Student: The target is a DUF1858 domain-containing protein from Chloroflexota, possibly a single domain of it.

Target sequence: MAFSINSKLGDLIANEQAKAVLEKHLPGMSTHPQLAMAKGMTLKMIAAFPQAGLSPDKLKAIDEDLQKIA

Starting binder: RKKLKKKIKKALKKAAKAVKKTMKKSPLSKIILSLIIMAAMYKVINLYRKGGEGSMSEDELAEILFEFWNQFPEIAPGPTREQVRKFIRLALQ

The two are predicted to dock like this:
């Protein structure tokens, strides 16, 4: 039941605690309707392209917060 | 082999038209637009997986996806080929 940057975006959004972590670091990420197509990707995949705005520092902070949920 | 490449290029052509239509309907942030394009690339990687990975090399797929991104000047500069290869590897694991 652990969440990480290897979790699918859809799984993170479906859990209220993980969703809150996403909203803390990436406001609007969980609610934008255009992102439905992205639910099958992991945060690690999204971070592979810097154009997505998920910097290494932000990715690390998200991963640390996600680890606290378990 | 040639069927997989044609299927992939057809899917990307359709995706490019849909992205351009979406951009004309409403302004999107560069971040959201990038994620939409990445989702289209991910769908194509899933087609590659279903079509038998041995029928096309990952390097050939990476070149096709690299060129796909570069048709959208609104979000230039695009990812490097190495970043595209990393994306493919993560999607396939």
């Amino acid at each position: 039941m652990a969440f990480s940057i290897n979790s699918k975006l859809g799984d993170l959004i479906a859990n209220e605690q993980a969703k809150a972590v996403l909203e803390k670091h990436l406001p609007g990420m969980s609610t934008h309707p255009q992102l439905a197509m992205a639910k099958g990707m992991t945060l690690k995949m999204i971070a592979a392209f810097p154009q997505a705005g998920l910097s290494p520092d932000k990715l690390k902070a998200i991963d640390e917060d996600l680890q606290k949920i378990a | 082999r040639k069927k997989l490449k044609k299927k992939i290029k057809k899917a990307l052509k359709k995706a490019a038209k849909a992205v351009k239509k979406t951009m004309k309907k409403s302004p999107l942030s560069k971040i959201i637009l990038s994620l939409i394009i990445m989702a289209a690339m991910y769908k194509v990687i899933n087609l590659y997986r279903k079509g038998g990975e041995g029928s096309m090399s990952e390097d050939e797929l990476a070149e096709i996806l690299f060129e796909f991104w570069n048709q959208f000047p609104e979000i230039a500069p695009g990812p490097t080929r190495e970043q595209v290869r990393k994306f493919i590897r993560l999607a396939l694991q």

Tutor: All structures and outcomes here come from comparing computed models, and none is measured.

Student: The first variant makes L28V and K86E in the binder. Loop residue Leu28 grazes the target's His32, and Lys86 in helix 4 grazes its Ala48. What happens?

Tutor: Predicted binding is about the same, so the starting design remains the incumbent, the best so far. Val28 has no steady target contact, and Glu86 still only brushes Ala48. Both positions are probably too peripheral for these changes to matter.

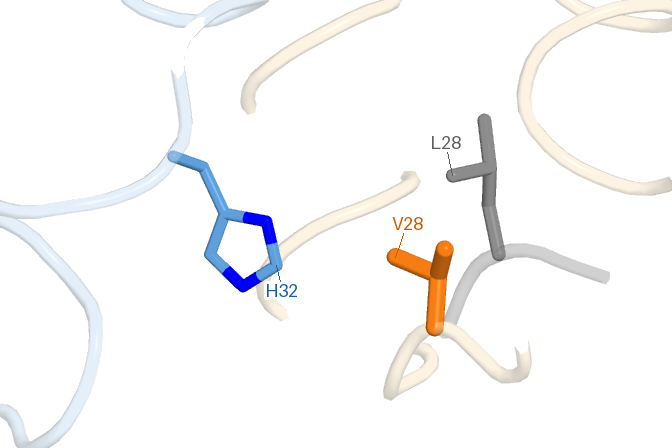
L28V beside the target's His32, with the old side chain gray, the new one orange and target residues blue. Only one of the repeated predictions is pictured each time, with dashes for its possible hydrogen bonds; the text goes by what most predictions agree on, which may be fewer bonds.

Student: What about L35A? The binder's Leu35, in helix 2, packs against the target's Met29, Leu35, Ile46 and Ala52.

Tutor: The model shows no real change, and the incumbent stays. Ala35 reaches only Met29. Shrinking a side chain in a hydrophobic patch usually costs something, but new contacts elsewhere, including hydrogen bonds to the target's Gln34, may compensate.

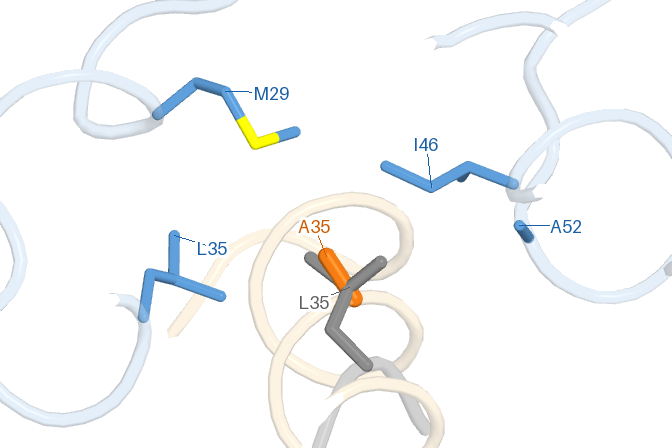
L35A with the target's Met29, Leu35, Ile46 and Ala52.

Student: And A39M with Y42W, both in helix 2? Ala39 touches the target's Met37. Tyr42 lies against its Gly40, Met41 and Met45, and hydrogen-bonds to the Gly40 backbone.

Tutor: This variant is predicted to bind worse and is dropped. Met39 spreads over the target's Gln34, Met37 and Ala38, while Trp42 keeps the packing without the hydrogen bond. The added bulk may shift the helix, since neighboring binder residues lose contacts, but neither substitution can be singled out.

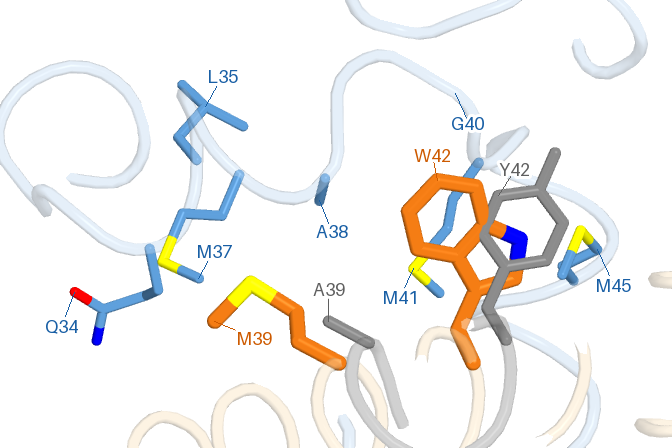
A39M and Y42W near the target's Gln34, Met37, Ala38, Gly40, Met41 and Met45.

Student: Now I36L and M38A, in the same helix. Ile36 rests on the target's Gln34 and Met37, and Met38 on its Met41, Ile46 and Phe49.

Tutor: Together they are predicted to destabilize the complex. Leu36 retains only Gln34, and Ala38 only Phe49. Alanine cannot fill the space that a long, flexible methionine occupies, so lost hydrophobic packing is a likely cause, though either substitution could contribute.

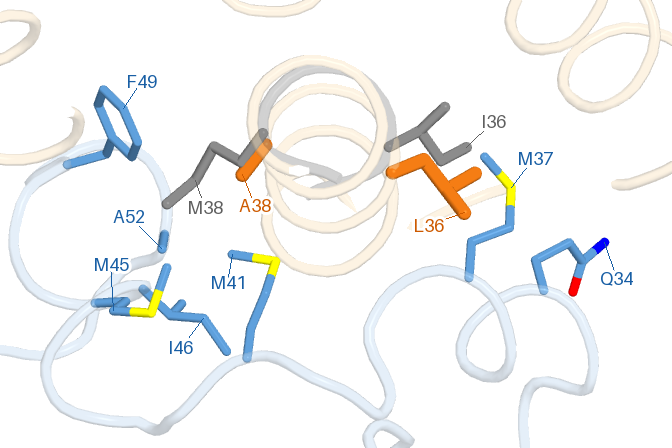
I36L and M38A with the target's Gln34, Met37, Met41, Ile46 and Phe49.

Student: How does L35Q fare, putting an amide where the binder's leucine meets the target's Met29, Leu35, Ile46 and Ala52?

Tutor: It is predicted to bind about as well as the incumbent, which stays. Gln35 leaves most of that patch but packs on Ala52 and hydrogen-bonds to its backbone. As with alanine, the leucine appears replaceable.

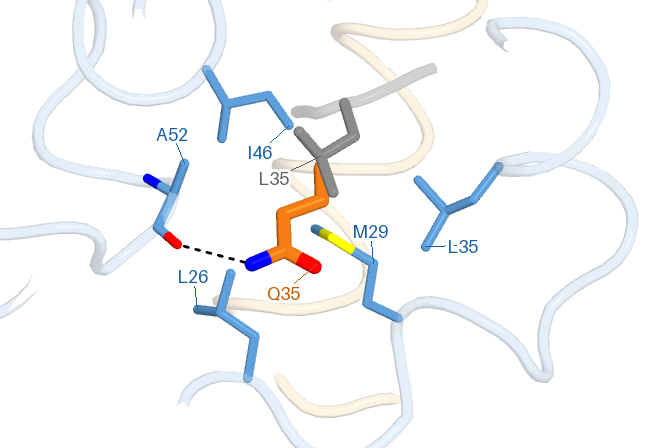
L35Q among the target's Met29, Leu35, Ile46 and Ala52.

Student: What of L35I with E58R? Leu35 sits on that same patch, and Glu58 in helix 3 has no steady contact with the target.

Tutor: The pair is predicted to bind better and becomes the incumbent. Ile35 keeps the leucine's partners, and Arg58 stays off the interface. The binder's Ile31 gains the target's Gly53, and its Val84 gains Phe49. Isoleucine's branching may seat the helix differently, or the charge reversal may act indirectly; the two cannot be separated.

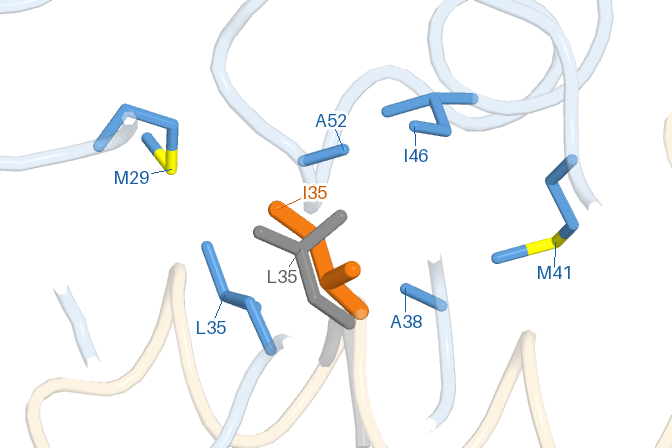
L35I with the target's Met29, Leu35, Ala38, Met41, Ile46 and Ala52.

Student: Next come I31N, I36Y and A39V, along helix 2. Ile31 touches the target's Ala52 and Gly53, Ile36 its Gln34 and Met37, and Ala39 now its Met37 and Ala38.

Tutor: Predicted binding is worse, so none is kept. Asn31 adds a hydrogen bond to the target's Gln51 backbone, Tyr36 moves to His32, and Val39 meets Gln34 and Ala38. The binder's Ile32 and Met38 both lose packing. The larger side chains may disturb the fit, though the blame cannot be divided.

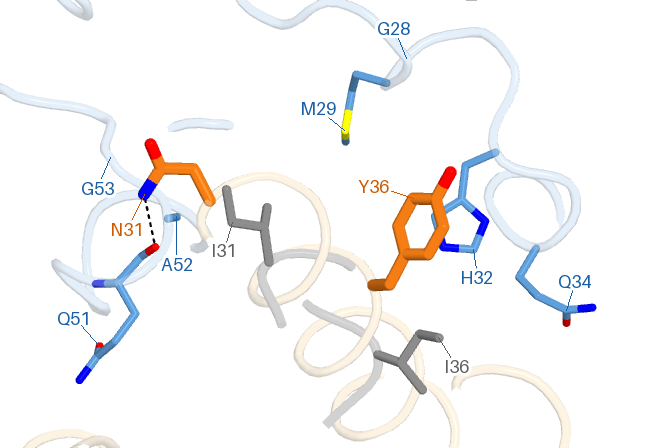
I31N and I36Y near the target's His32, Gln34, Gln51, Ala52 and Gly53.

Student: And I31E alone, placing a charge where isoleucine touches the target's Ala52 and Gly53?

Tutor: The prediction hardly moves, and the incumbent stands. Glu31 keeps Ala52 and gives up Gly53. The position may be exposed enough for the carboxylate to reach water while the rest of the side chain packs.

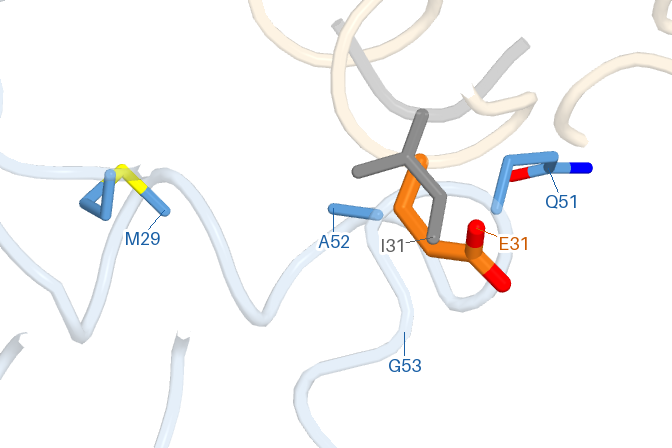
I31E beside the target's Met29, Gln51, Ala52 and Gly53.

Student: Consider S26T, W69F and Q83H. Loop residue Ser26 skims the target's Gln34, Trp69 in helix 3 packs on its Phe49 and Gln51, and Gln83 in helix 4 on its Phe49 and Pro50.

Tutor: They leave the complex about as stable in the model, and are not adopted. Thr26 remains marginal, Phe69 keeps Phe49, and His83 keeps Pro50. The binder's Pro79 picks up Gln51, perhaps offsetting the losses.

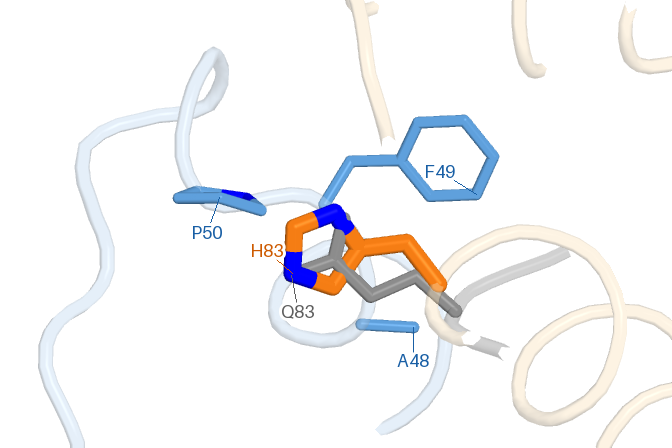
Q83H with the target's Ala48, Phe49 and Pro50.

Student: What does Y42F do? It removes the hydroxyl from the tyrosine that bonds to the target's Gly40 backbone and packs on Gly40, Met41 and Met45.

Tutor: It makes no appreciable difference to predicted binding, so tyrosine stays. Phe42 preserves the packing without the hydrogen bond. The ring probably matters more than the bond, which also suggests that losing the bond was not the trouble in the Y42W variant.

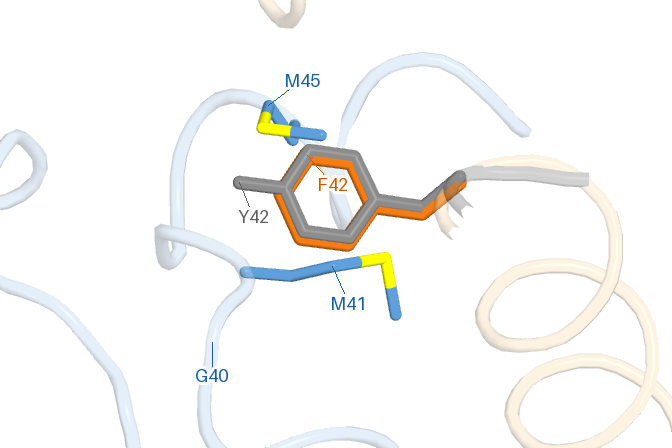
Y42F against the target's Gly40, Met41 and Met45.

Student: Then T22V, I31E and I32W. Thr22 in helix 1 has no steady target contact. In helix 2, Ile31 touches the target's Ala52 and Gly53, and Ile32 its Met29, His32 and Leu35.

Tutor: This combination is predicted to stabilize the complex, and all three enter the incumbent. Val22 now packs on the target's Gln34, and Glu31 on Ala52. Trp32 covers Gln34 as well as the isoleucine's partners, as suits a broad, flat ring. Since I31E alone changed little, Val22 or Trp32 is the likelier source.

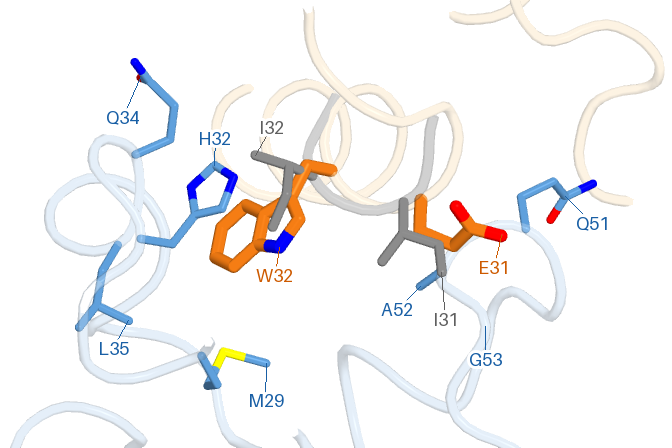
I31E and I32W with the target's Met29, His32, Gln34, Leu35 and Ala52.

Student: What about W69Y, where the tryptophan packs on the target's Phe49 and Gln51?

Tutor: It is predicted to bind better, and Tyr69 is carried forward. It touches only Phe49, and the binder's Ser34 loses a hydrogen bond to the Gln51 backbone, so the contacts do not explain the gain. Phenylalanine here brought no gain, but it came with other substitutions, leaving the hydroxyl's role uncertain.

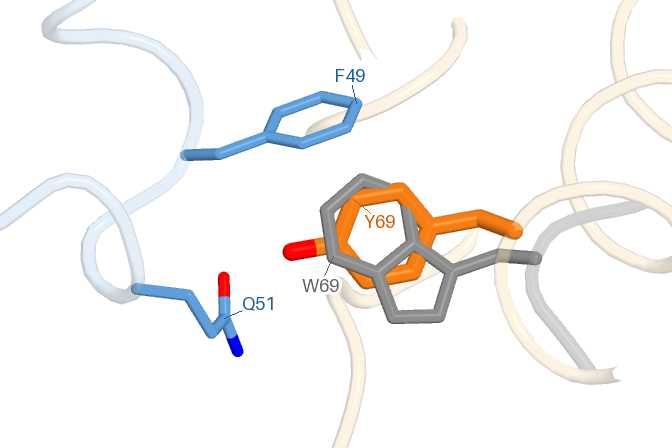
W69Y beside the target's Phe49 and Gln51.

Student: Now L28K and P77A, both in loops. Leu28 brushes the target's His32 and Gln34, and the backbone of Pro77 hydrogen-bonds to its Gln51.

Tutor: The variant is predicted to bind worse and is set aside. Lys28 packs on His32, while Ala77 loses the bond and scarcely reaches Gln51. Proline's rigid ring may hold the loop in position for that bond, although the lysine could also be responsible.

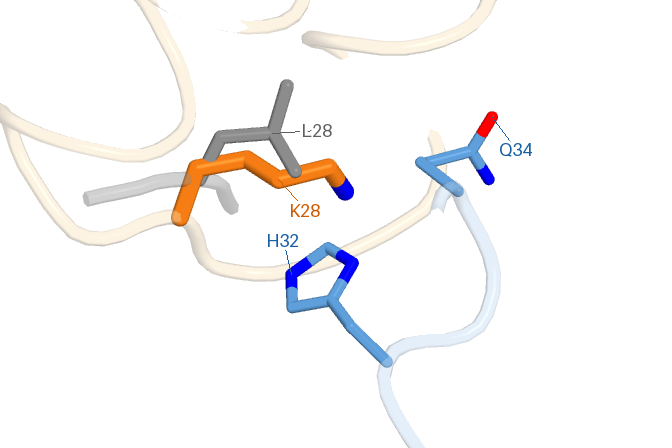
L28K near the target's His32 and Gln34.

Student: And W32K, replacing the ring that covers the target's Met29, His32, Gln34 and Leu35?

Tutor: A less stable complex is predicted, so Trp32 stays. Lys32 hydrogen-bonds to the target's Pro27 backbone and touches Gly28, His32 and Leu35, but loses Met29 and Gln34. A thin, charged chain seems a poor replacement for the ring's surface, even with a new bond.

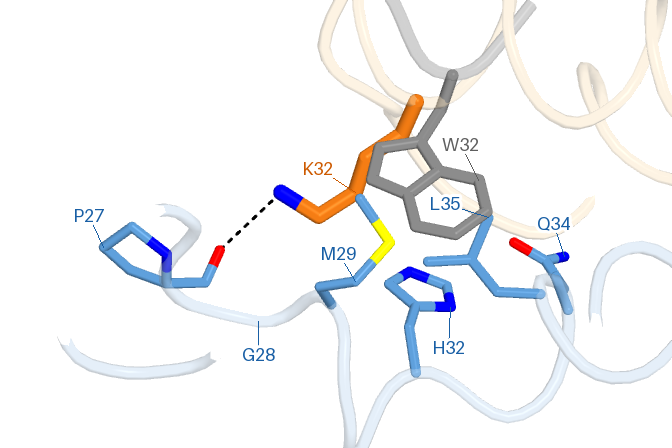
W32K with the target's Pro27, Gly28, Met29, His32, Gln34 and Leu35.

Student: How about K86E by itself? Lys86 still only grazes the target's Ala48.

Tutor: Predicted binding is essentially unchanged, and lysine stays. Glu86 makes no steady contact. As in the earlier pairing, the target seems indifferent to this charge.

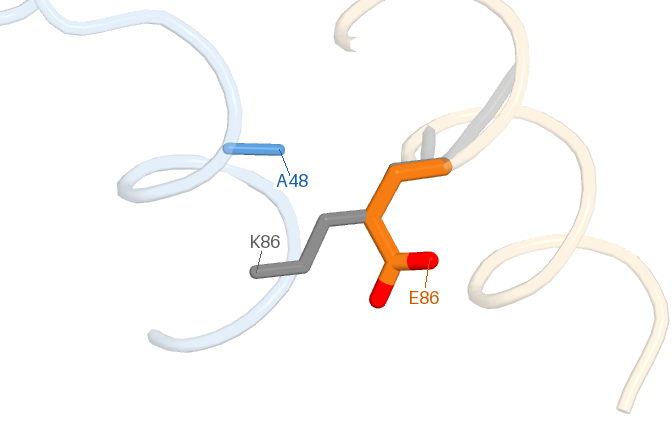
K86E near the target's Ala48.

Student: Take K30Q, E31D and L90Q. In helix 2, Lys30 skims the target's Gln51 and Glu31 touches its Ala52. Leu90 in helix 4 lies on its Lys44 and Met45.

Tutor: These are predicted to destabilize the complex and are discarded. Each new residue keeps the same partners, so the contacts offer no explanation. Glutamine may suit Met45 less than leucine does, and aspartate favors helices less than glutamate, but neither idea is tested alone.

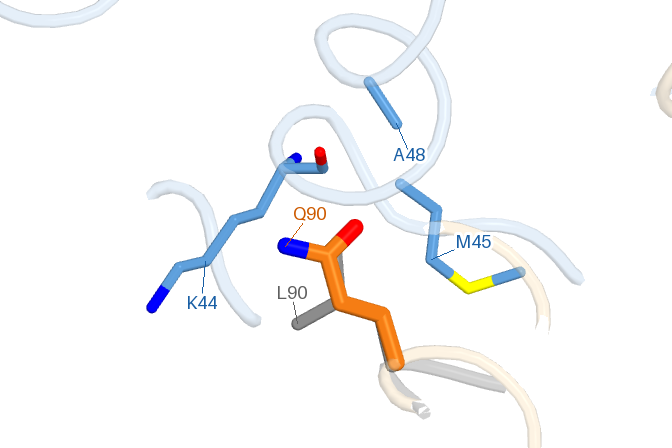
L90Q with the target's Lys44, Met45 and Ala48.

Student: What happens with I36E, where isoleucine packs on the target's Gln34 and Met37?

Tutor: It is predicted to bind far worse, and Ile36 stays. Glu36 hydrogen-bonds to the target's His32 and Gln34 but leaves Met37. The binder's Val22 and Trp32 lose Gln34, and its Met38 loses the target's Met41. Earlier variants lost the Met37 contact harmlessly, so the likelier cost is stripping water from a charge and unsettling the surrounding packing.

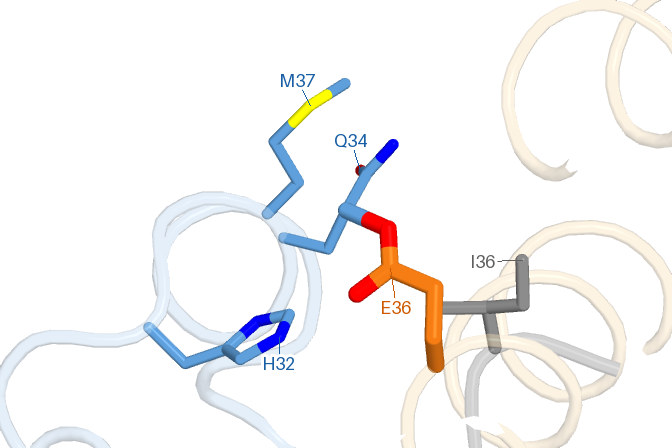
I36E among the target's His32, Gln34 and Met37.

Student: And K3S with S34V? Lys3 in helix 1 has no steady target contact, and Ser34 in helix 2 touches the target's Gln51.

Tutor: The model puts this level with the incumbent, which is retained. Ser3 stays off the interface, while Val34 reaches Phe49 and Ala52 besides Gln51. The binder's Phe87 loses the target's Ala48, which may cancel any benefit.

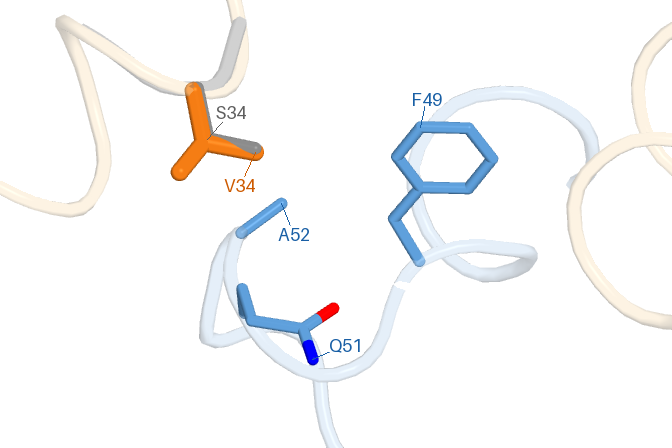
S34V with the target's Phe49, Gln51 and Ala52.

Student: What about W32I, restoring the original residue where tryptophan spans the target's Met29, His32, Gln34 and Leu35?

Tutor: The reversal is predicted to bind worse, so tryptophan is kept. Ile32 holds only His32 and Leu35. This isolates the tryptophan's contribution and suggests that its breadth matters, since a smaller hydrophobic side chain does not suffice.

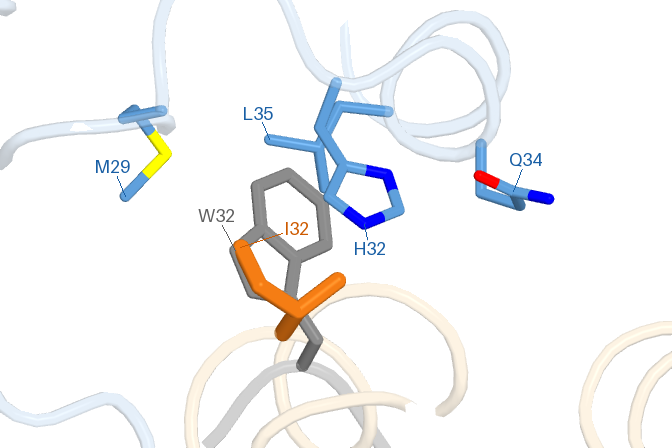
W32I with the target's Met29, His32, Gln34 and Leu35.

Student: Which design is best overall?

Tutor: The one carrying T22V, I31E, I32W, L35I, E58R and W69Y. It is predicted to bind far better than the start, and its interface is modelled with confidence.

Final binder: RKKLKKKIKKALKKAAKAVKKVMKKSPLSKEWLSIIIMAAMYKVINLYRKGGEGSMSRDELAEILFEFYNQFPEIAPGPTREQVRKFIRLALQ

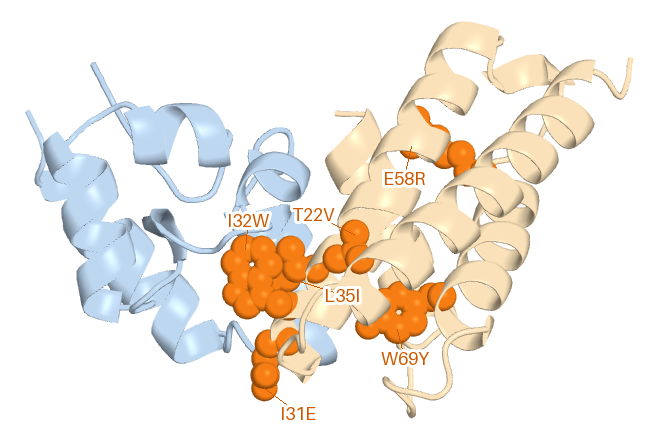
The final complex, with the target pale blue, the binder pale orange and side chains that differ from the start as orange spheres.

Student: So what does this target want from a binder?

Tutor: The predictions favor a largely hydrophobic face centered on helix 2. Binder position 32 does best with tryptophan, spanning the target's Met29, His32, Gln34 and Leu35. Position 36 favors isoleucine against Gln34 and Met37. Position 42 takes tyrosine or phenylalanine over Gly40, Met41 and Met45, and position 69 favors tyrosine beside Phe49.

The binder's Met38 and Phe87 also pack around the target's Phe49, Leu90 covers its Met45, and the Pro77 and Gly78 backbones bond to its Gln51. These look worth preserving, though none is tested alone. The same goes for Val22 and Ile35, although position 35 tolerates alanine and glutamine. Binder positions 31 and 86 accept glutamate.

Above all, the predictions argue against glutamate at position 36, then against lysine or isoleucine at 32 and, less certainly, against added bulk at 39 and 42 together. At both 32 and 36, new hydrogen bonds fail to make up for lost packing in the models.